The target is a bacterial DUF6573 family protein.

Target sequence: MQQPEHPNNLFGEPIHVYARAQAIADGNLIDVSDTAREAGFHIPVALTAAAWSDCVAWSNEDSQRQVQQDEAGRLWDVLWMASLAARRAPGAETVLFSLYRVPRGGRAVRPRRTTLRLIVGPGDDAAPVITILTPYED

Starting binder sequence: MDLAEKIVAEELEKQPEVLKGFDLKDIYDNLVGSIKRNVDPDDPDDVYDFIQLLRENVMGPDQ

The predicted pose of the binder on its target:
């Protein structure tokens, strides 16, 4: 039987920790591990809602208003560029990378450059996981 | 072979040390796909911008 992996406070009482699984359930993280595996990642990967909204999300309405795009291709561009940057700094816990994407929500029809951050940290079971976020998120 | 494919192929041949350890076919296929998805592949300035972006992600900002 697996032991609990949540930390305890100074007096041995369990500390309530906002779990990654709950963040995914709440929509604050979007699990993209299946696509990331195809891009060469060997551990779970999630995007924050802000990174997803800025670089990936694209509806049919957005295509009609701006330019034809597709979420699968936009997600692939994020994950593939992330994979190249991750190989540049093996063992680093954080790395910045850049991509081009059409900004959602305005009238832009041409790609604009943006920067994202990749962070390697412990997941809910202490095994390493990757979070991709905007560089100004906490 | 269209313009984007030709430029990408030529530029990848110029940098064998930068791309050491990478699967060059994988790099080629993904870069061409990203260019065609995002920009006009017949605009050489857009194609070169994407290649430079790849170089920055592979090498880091001090190239």
């Amino acid at each position: 039987m697996q032991q609990p992996e949540h930390p305890n406070n100074l007096f041995g009482e369990p500390i309530h920790v906002y779990a990654r699984a709950q963040a995914i359930a709440d929509g604050n993280l979007i699990d993209v591990s299946d696509t990331a595996r195809e891009a060469g990642f060997h551990i779970p990967v999630a995007l924050t809602a802000a990174a997803w909204s800025d670089c990936v999300a694209w509806s049919n309405e957005d295509s009609q208003r701006q330019v034809q795009q597709d979420e699968a291709g936009r997600l692939w561009d994020v994950l593939w560029m992330a994979s190249l940057a991750a190989r540049r700094a093996p063992g680093a816990e954080t790395v910045l990378f850049s991509l081009y994407r059409v900004p959602r929500g305005g009238r832009a029809v041409r790609p604009r450059r943006t920067t994202l951050r990749l962070i390697v940290g412990p997941g809910d079971d202490a095994a390493p996981v990757i979070t991709i976020l905007t560089p100004y998120e906490d | 072979m269209d313009l984007a494919e030709k430029i990408v192929a030529e530029e990848l041949e110029k940098q064998p040390e930068v791309l050491k350890g990478f699967d060059l076919k994988d790099i080629y296929d993904n870069l061409v796909g990203s260019i065609k998805r995002n920009v006009d592949p017949d605009d050489p300035d857009d194609v070169y911008d994407f290649i430079q972006l790849l170089r920055e992600n592979v090498m880091g900002p001090d190239q």

All structures and changes in binding described here are computational predictions, not laboratory measurements.

## Mutant 1: Asp26→Ala and Leu31→Val

Both replacements fall in helix 2 of the starting binder, our first baseline, where Asp26 and Leu31 only graze the target's Trp80. Predicted affinity is lower. Ala26 makes no stable target contact, while Val31 rests against Trp80. The binder's Phe50 gains the target's Met81, but its Leu54 loses the target's Leu84. Smaller side chains may shift how the helices sit, though neither replacement can be singled out.

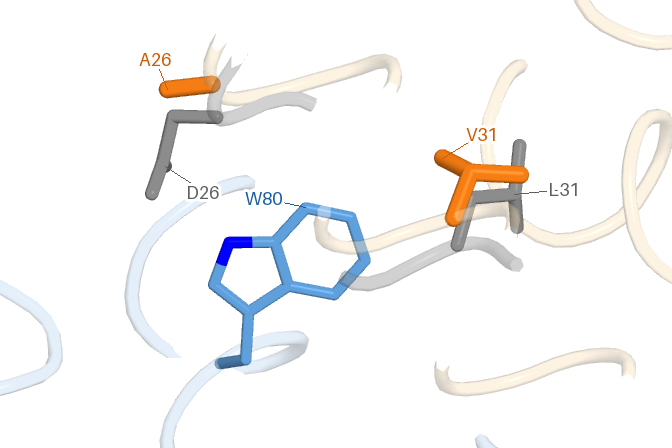
Leu31→Val and Asp26→Ala beside the target's Trp80, with old side chains gray, new ones orange and target residues blue. The close-ups each come from a single predicted structure, whose polar contacts are dashed; the description keeps to bonds found in a majority of the models.

## Mutant 2: Leu54→Gln and Asn57→Gly

In helix 3, Leu54 lies against the target's Trp80 and Leu84. Asn57 touches the target's Met81 and hydrogen-bonds to Arg88 and the Ser98 backbone. The pair is predicted to weaken binding greatly, and the binder can no longer be placed reliably. Glutamine brings a polar group to a hydrophobic patch, while glycine removes a side chain and tends to loosen helices. Either could be responsible.

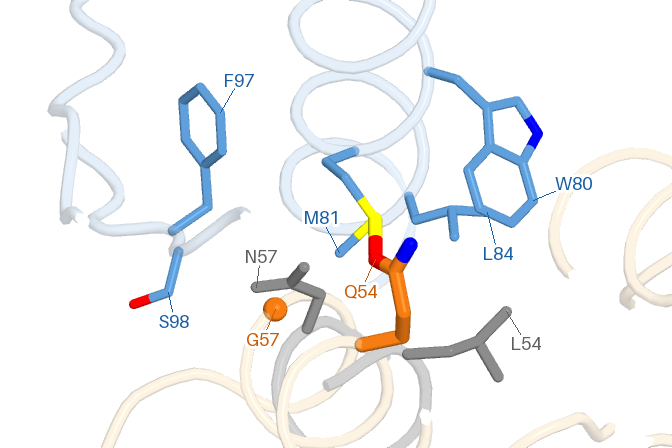
Asn57→Gly and Leu54→Gln with the target's Trp80, Met81, Leu84, Phe97 and Ser98.

## Mutant 3: Leu31→Arg

This replacement puts a charge in place of Leu31, which only brushes the target's Trp80. Predicted affinity is much lower, with no dependable bound structure. So faint a contact hardly explains the loss. More likely, leucine supports the binder's own hydrophobic core, where a charge would be costly.

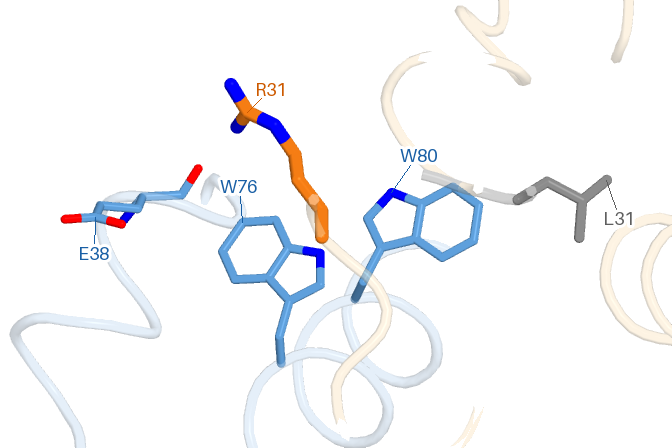
Leu31→Arg overlaid on the baseline's pose, near the target's Glu38, Trp76 and Trp80.

## Mutant 4: Arg37→Asn

Arg37, in helix 2, lies over the target's Gly73 and forms a salt bridge with its Asp77. Asparagine here is predicted to weaken binding. It merely skims the target's Gln69, although the binder's Phe50 gains contact with the target's Met81. The likely cost is the salt bridge, which a short, neutral side chain cannot supply.

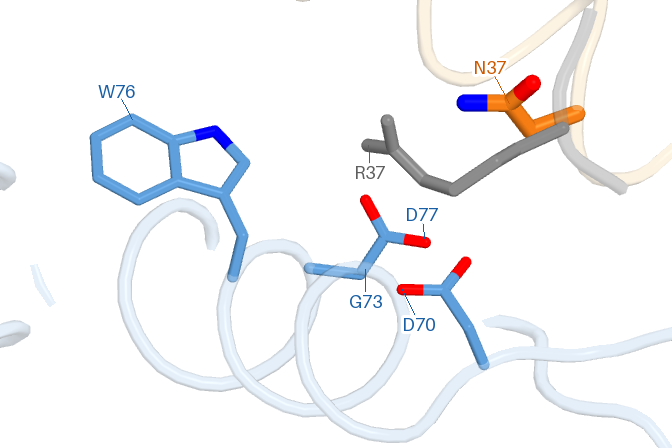
Arg37→Asn with the target's Asp70, Gly73, Trp76 and Asp77.

## Mutant 5: Lys20→Glu

Lys20 sits in a binder loop and has no lasting contact with the target. With its charge reversed, predicted affinity is higher, and Glu20 joins the baseline. Glutamate makes no lasting contact either, and the binder's Ile27 loses its contact with the target's Trp80, so contacts do not explain the gain. Longer-range attraction to the target's arginines is one possibility.

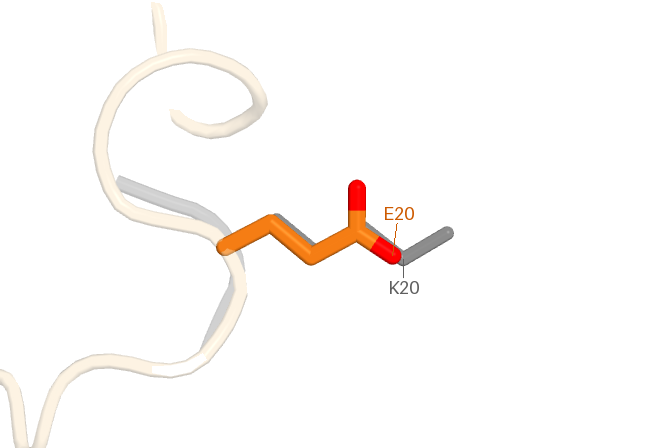
Lys20→Glu, with no target residue close enough to be drawn.

## Mutant 6: Leu53→Val

In the new baseline, Leu53 of helix 3 rests on the target strand bearing Ser98, Leu99 and Tyr100. Shortening it to valine lowers predicted affinity. Val53 keeps those partners and adds the target's Met81, while the binder's Asp43 gains a salt bridge to the target's Arg110. These contacts leave the loss unexplained: touching more residues need not mean fitting better.

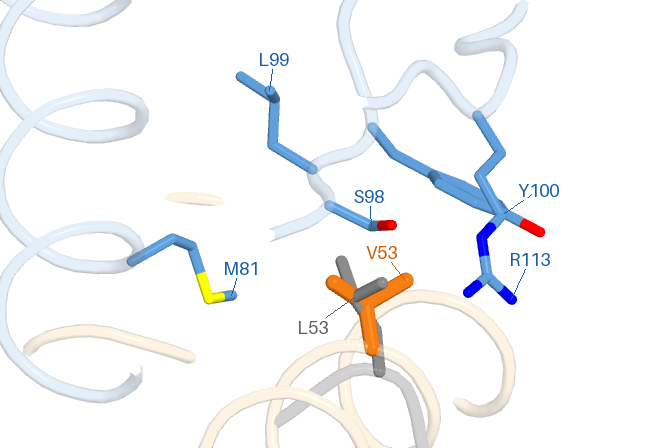
Leu53→Val among the target's Met81, Ser98, Leu99, Tyr100 and Arg113.

## Mutant 7: Val39→Ala and Leu53→Val

The same replacement of Leu53, over the target's strand, now accompanies a shortening of Val39, a loop residue touching the target's Pro111. Together they are predicted to strengthen binding greatly, and both enter the baseline.

Ala39 still touches Pro111, and Val53 meets the target's Met81, Tyr100 and Arg113. The binder's Ile27, Asp43 and Phe50 gain the target's Trp80, Arg110 and Pro111, respectively, while its Asn57 loses Met81. Only Ala39 separates this mutant from the previous one, so alanine makes the difference when Val53 is present. It may let the binder settle closer around Pro111. Whether it needs Val53 is untested.

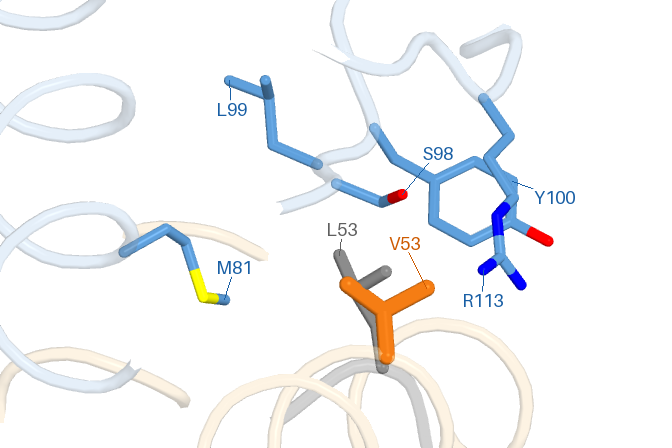
Leu53→Val in the double mutant, with the target's Met81, Ser98, Leu99, Tyr100 and Arg113.

## Mutant 8: Ile27→Val and Ile51→Val

Ile27 in helix 2 leans on the target's Trp80, whereas Ile51 in helix 3 has no regular target partner. Predicted affinity is essentially unchanged, and the baseline stands. Val27 still reaches Trp80 and Val51 stays out of contact, though the binder's Val53 loses the target's Arg113. Valine apparently preserves enough of isoleucine's branched, hydrophobic shape.

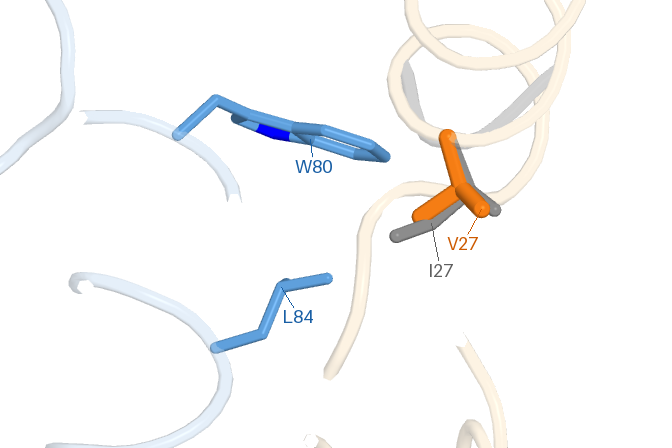
Ile27→Val beside the target's Trp80 and Leu84.

## Mutant 9: Ser34→Arg

From helix 2, Ser34 hydrogen-bonds to the target's Asp77. With arginine in its place, predicted affinity is lower. Yet Arg34 forms a salt bridge with Asp77, lies against the target's Trp80 and Met81, and hydrogen-bonds to its Tyr100 backbone. The contacts alone would suggest a gain; perhaps confining a long, charged side chain and stripping its water costs more than they return.

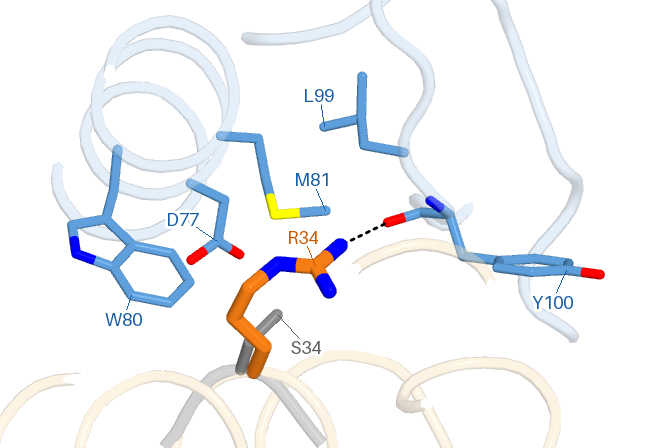
Ser34→Arg with the target's Asp77, Trp80, Met81, Leu99 and Tyr100.

## Mutant 10: Phe22→Met and Asn57→Pro

The binder's loop residue Phe22 covers the target's Leu84 and Arg87. Asn57 touches the target's Phe97 and hydrogen-bonds to Arg88 and Ser98. These replacements are predicted to weaken binding.

Met22 contacts Leu84 and Arg88, while Pro57 only grazes Arg88. The binder's Gly21, Asn30 and Val58 lose contacts, as its Asp26, Leu54 and Glu56 gain hydrogen bonds. Proline cannot donate a hydrogen bond and may distort helix 3, but methionine could also contribute to this rearrangement.

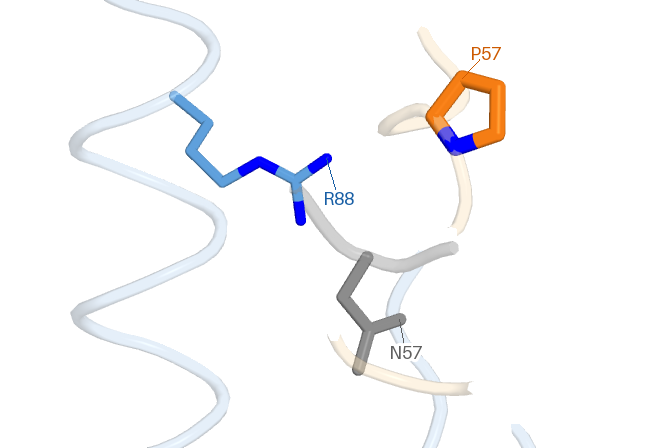
Asn57→Pro near the target's Arg88, with the old binder overlaid on the new pose.

## Mutant 11: Val53→Lys

The binder's Val53 nestles among the target's Met81, Tyr100 and Arg113. Lysine gives a far lower predicted affinity. Of those partners it keeps only Tyr100. Contacts appear along helix 2, but the binder's Gly21, Ala39 and Asp43 lose the target's Arg87, Pro111 and Arg110, respectively. A long, positive side chain probably fits poorly in a largely hydrophobic site bordered by arginine.

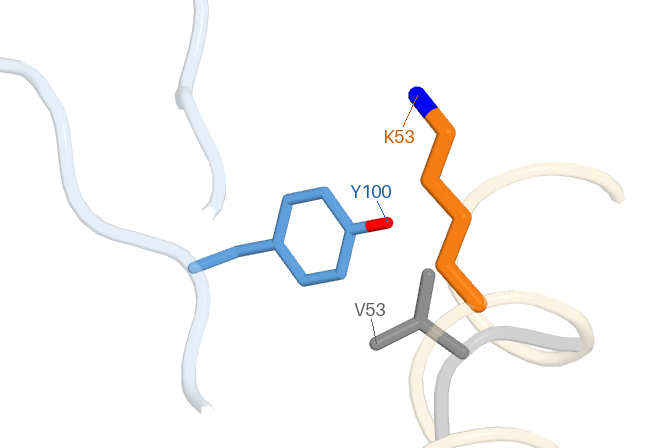
Val53→Lys beside the target's Tyr100, with the old binder overlaid on the new pose.

## Mutant 12: Ala39→Val and Glu56→Asp

Ala39 touches the target's Pro111, and Glu56 in helix 3 forms a salt bridge with the target's Arg113. Predicted affinity is much lower for this pair. Both interactions survive, so the contacts offer no explanation. However, restoring Val39 alone would recreate mutant 6, which suggests that valine's extra bulk is enough to account for the loss. The effect of Asp56 remains uncertain.

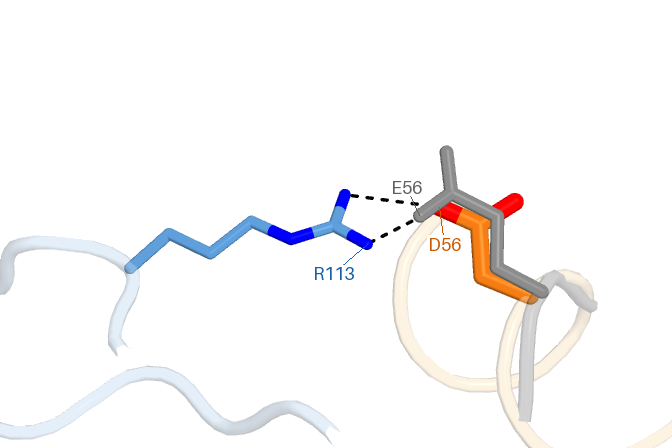
Glu56→Asp beside the target's Arg113.

## Mutant 13: Leu31→Ala

Here the binder's Leu31, in only glancing contact with the target's Trp80, is trimmed to a methyl side chain. This is predicted to weaken binding sharply. Ala31 still brushes Trp80, but helix 3 changes partners on the target: Phe50 trades Pro111 for Met81, Val53 trades Tyr100 for Leu99, and Asn57 loses Phe97. Such indirect effects support the idea that leucine's bulk holds the binder's helices in position.

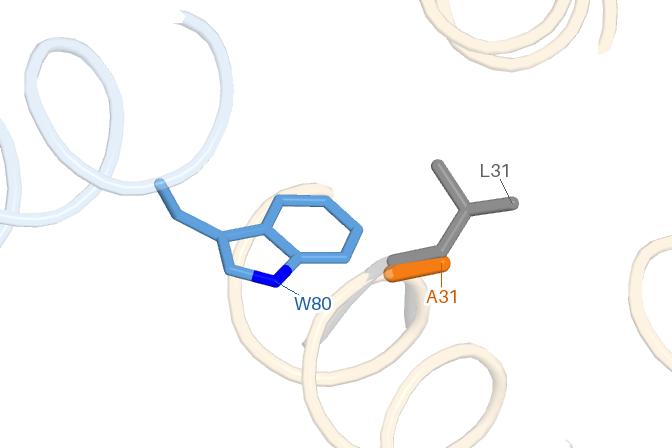
Leu31→Ala near the target's Trp80.

## Mutant 14: Arg37→Leu and Asp46→Asn

Both original residues form salt bridges, Arg37 with the target's Asp77 and Asp46, in helix 3, with the target's Arg110. With neutral replacements, predicted affinity is far lower. Leu37 keeps a backbone hydrogen bond to the target's Gln69 and lies against its Gln69, Gly73 and Arg74. Asn46 scarcely reaches the target's Arg110 and Pro111. Nonpolar contact seemingly cannot make up for the missing charge pairs, though their separate costs are unknown.

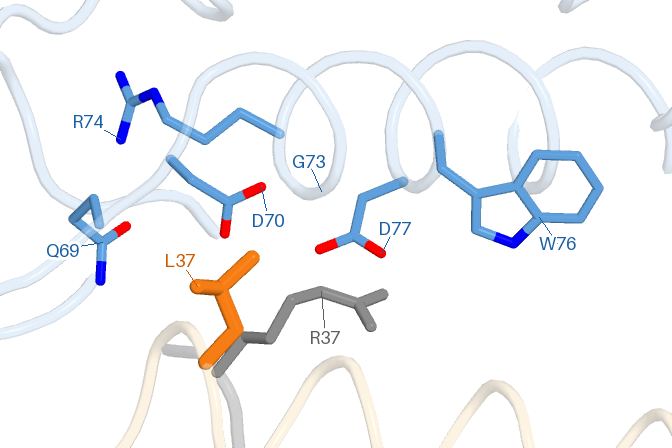
Arg37→Leu with the target's Gln69, Gly73, Arg74 and Asp77.

## Mutant 15: Asp43→Pro and Asn57→Asp

Asp43, in a binder loop, pairs with the target's Arg110, while Asn57 engages the target's Arg88, Phe97 and Ser98. The mutant is predicted to weaken binding severely, and no trustworthy complex emerges. Proline cannot form the salt bridge, and aspartate lacks the amide that lets asparagine donate a hydrogen bond to the Ser98 backbone. Either loss might matter.

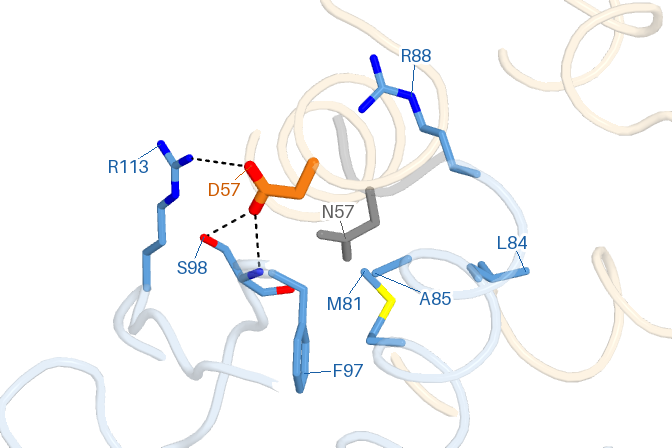
Asn57→Asp with nearby target residues, including Met81, Arg88, Phe97 and Ser98.

## Mutant 16: Asn30→Asp and Asn38→Phe

On helix 2, Asn30 hydrogen-bonds to the target's Trp76 and rests against both it and Trp80. Asn38 hydrogen-bonds to the target's Asp77. After both replacements, predicted affinity is much lower, and the binder's placement is uncertain. Asp30 may bring negative charge too near Asp77, while Phe38 adds bulk and lacks a side-chain hydrogen-bond donor. Their effects cannot be separated.

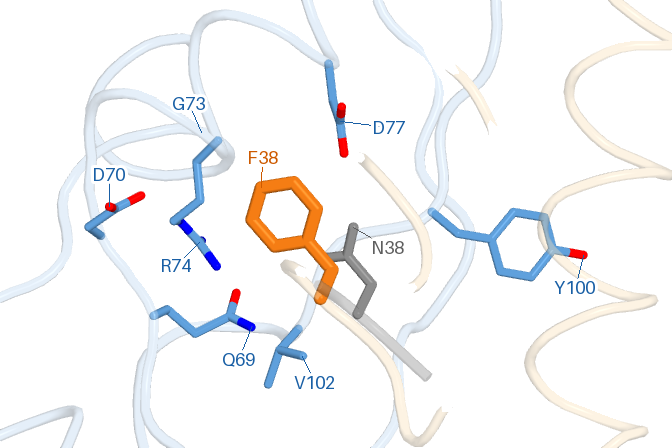
Asn38→Phe with nearby target residues, including Gly73, Asp77, Tyr100 and Val102.

## Mutant 17: Leu54→Phe and Pro61→Gln

The binder's Leu54 sits against the target's Trp80 and Leu84, and Pro61 in its tail just reaches the target's Arg88. The pair leaves predicted affinity about the same and is not carried forward. Phe54 keeps both partners, and Gln61 skims the target's Arg113. This patch appears to accept another large hydrophobic side chain.

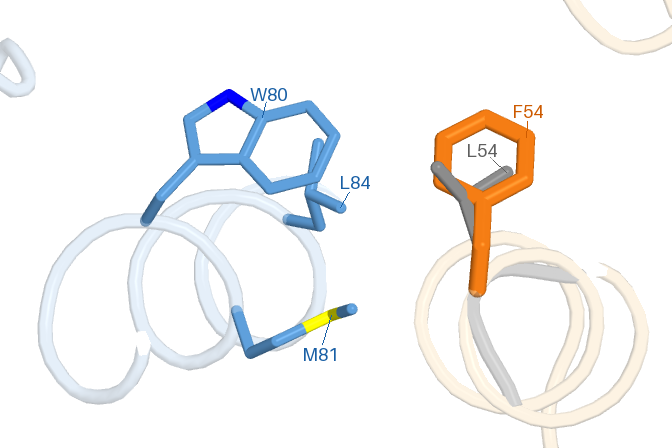
Leu54→Phe with the target's Trp80, Met81 and Leu84.

## Mutant 18: Asp62→Asn

Asp62, near the binder's C-terminus, has no persistent target contact. Removing its charge makes no appreciable difference to predicted affinity, so the baseline is retained. Asn62 also finds no partner, consistent with a tail position that contributes little.

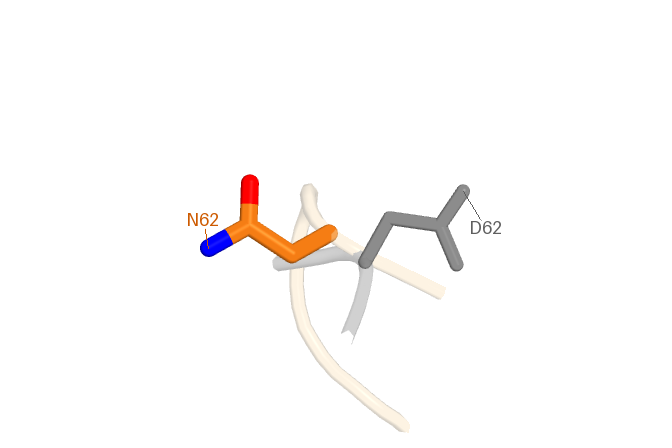
Asp62→Asn, with no target residue near enough to be shown.

## Mutant 19: Leu31→Pro and Ala39→Ser

The binder's Leu31 lightly touches the target's Trp80, and its Ala39 rests on the target's Pro111. Predicted affinity is far lower, and no reliable binding arrangement is found. Proline probably disrupts helix 2, in keeping with the losses in every other mutant that replaces Leu31. Polar serine may also suit Pro111 poorly.

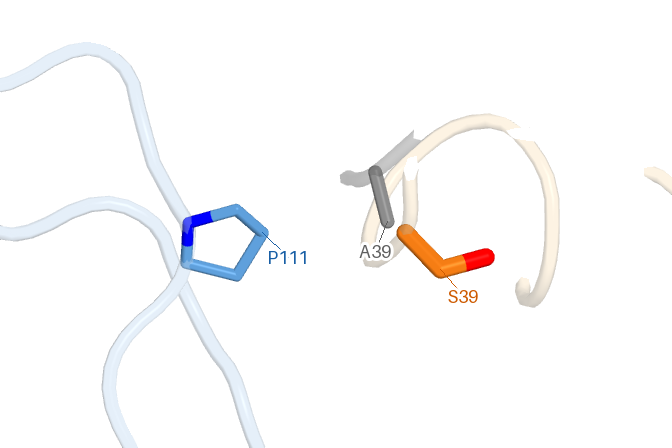
Ala39→Ser beside the target's Pro111.

## What the predictions favor

The best design is mutant 7, which carries Lys20→Glu, Val39→Ala and Leu53→Val and has a much higher predicted affinity than the starting binder.

Final binder sequence: MDLAEKIVAEELEKQPEVLEGFDLKDIYDNLVGSIKRNADPDDPDDVYDFIQVLRENVMGPDQ

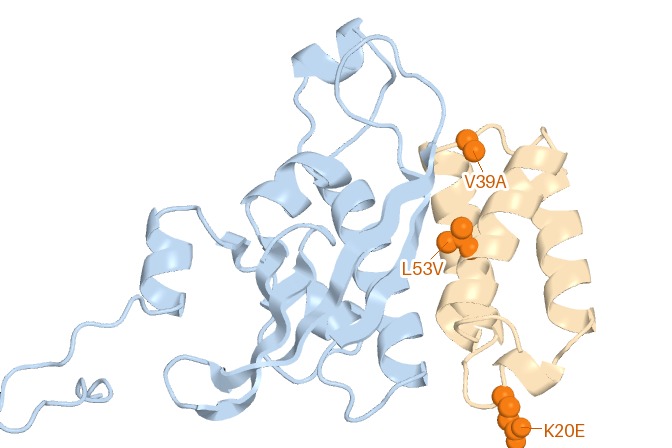
The final complex, with the target pale blue, the binder pale orange and side chains that differ from the start as orange spheres.

The predictions favor a hydrophobic center, with binder positions 22, 27, 54 and 58 covering the target's Trp80 and Leu84, and positions 50 and 53 meeting its Tyr100. Valine at 27 and phenylalanine at 54 appear tolerated. Against the target's Pro111, a small alanine at 39 is preferred, and valine at 53 is part of an improvement only alongside it.

Around this center, they favor matched polar groups. The binder's Ser34, Arg37 and Asn38 converge on the target's Asp77, while its acidic Asp43, Asp46 and Glu56 pair with the target's Arg110 and Arg113. Neutral amides at binder positions 30 and 57 hydrogen-bond to the target's Trp76 and Ser98 backbone, although the evidence for keeping them comes from double mutants. Leu31 and Glu20 in the binder are favored despite little or no direct contact.

The predictions argue against long, positive side chains at 34 or 53, against giving up the salt bridges, and against a smaller or charged residue at 31. Less directly, they also discourage proline or glycine in the binding helices.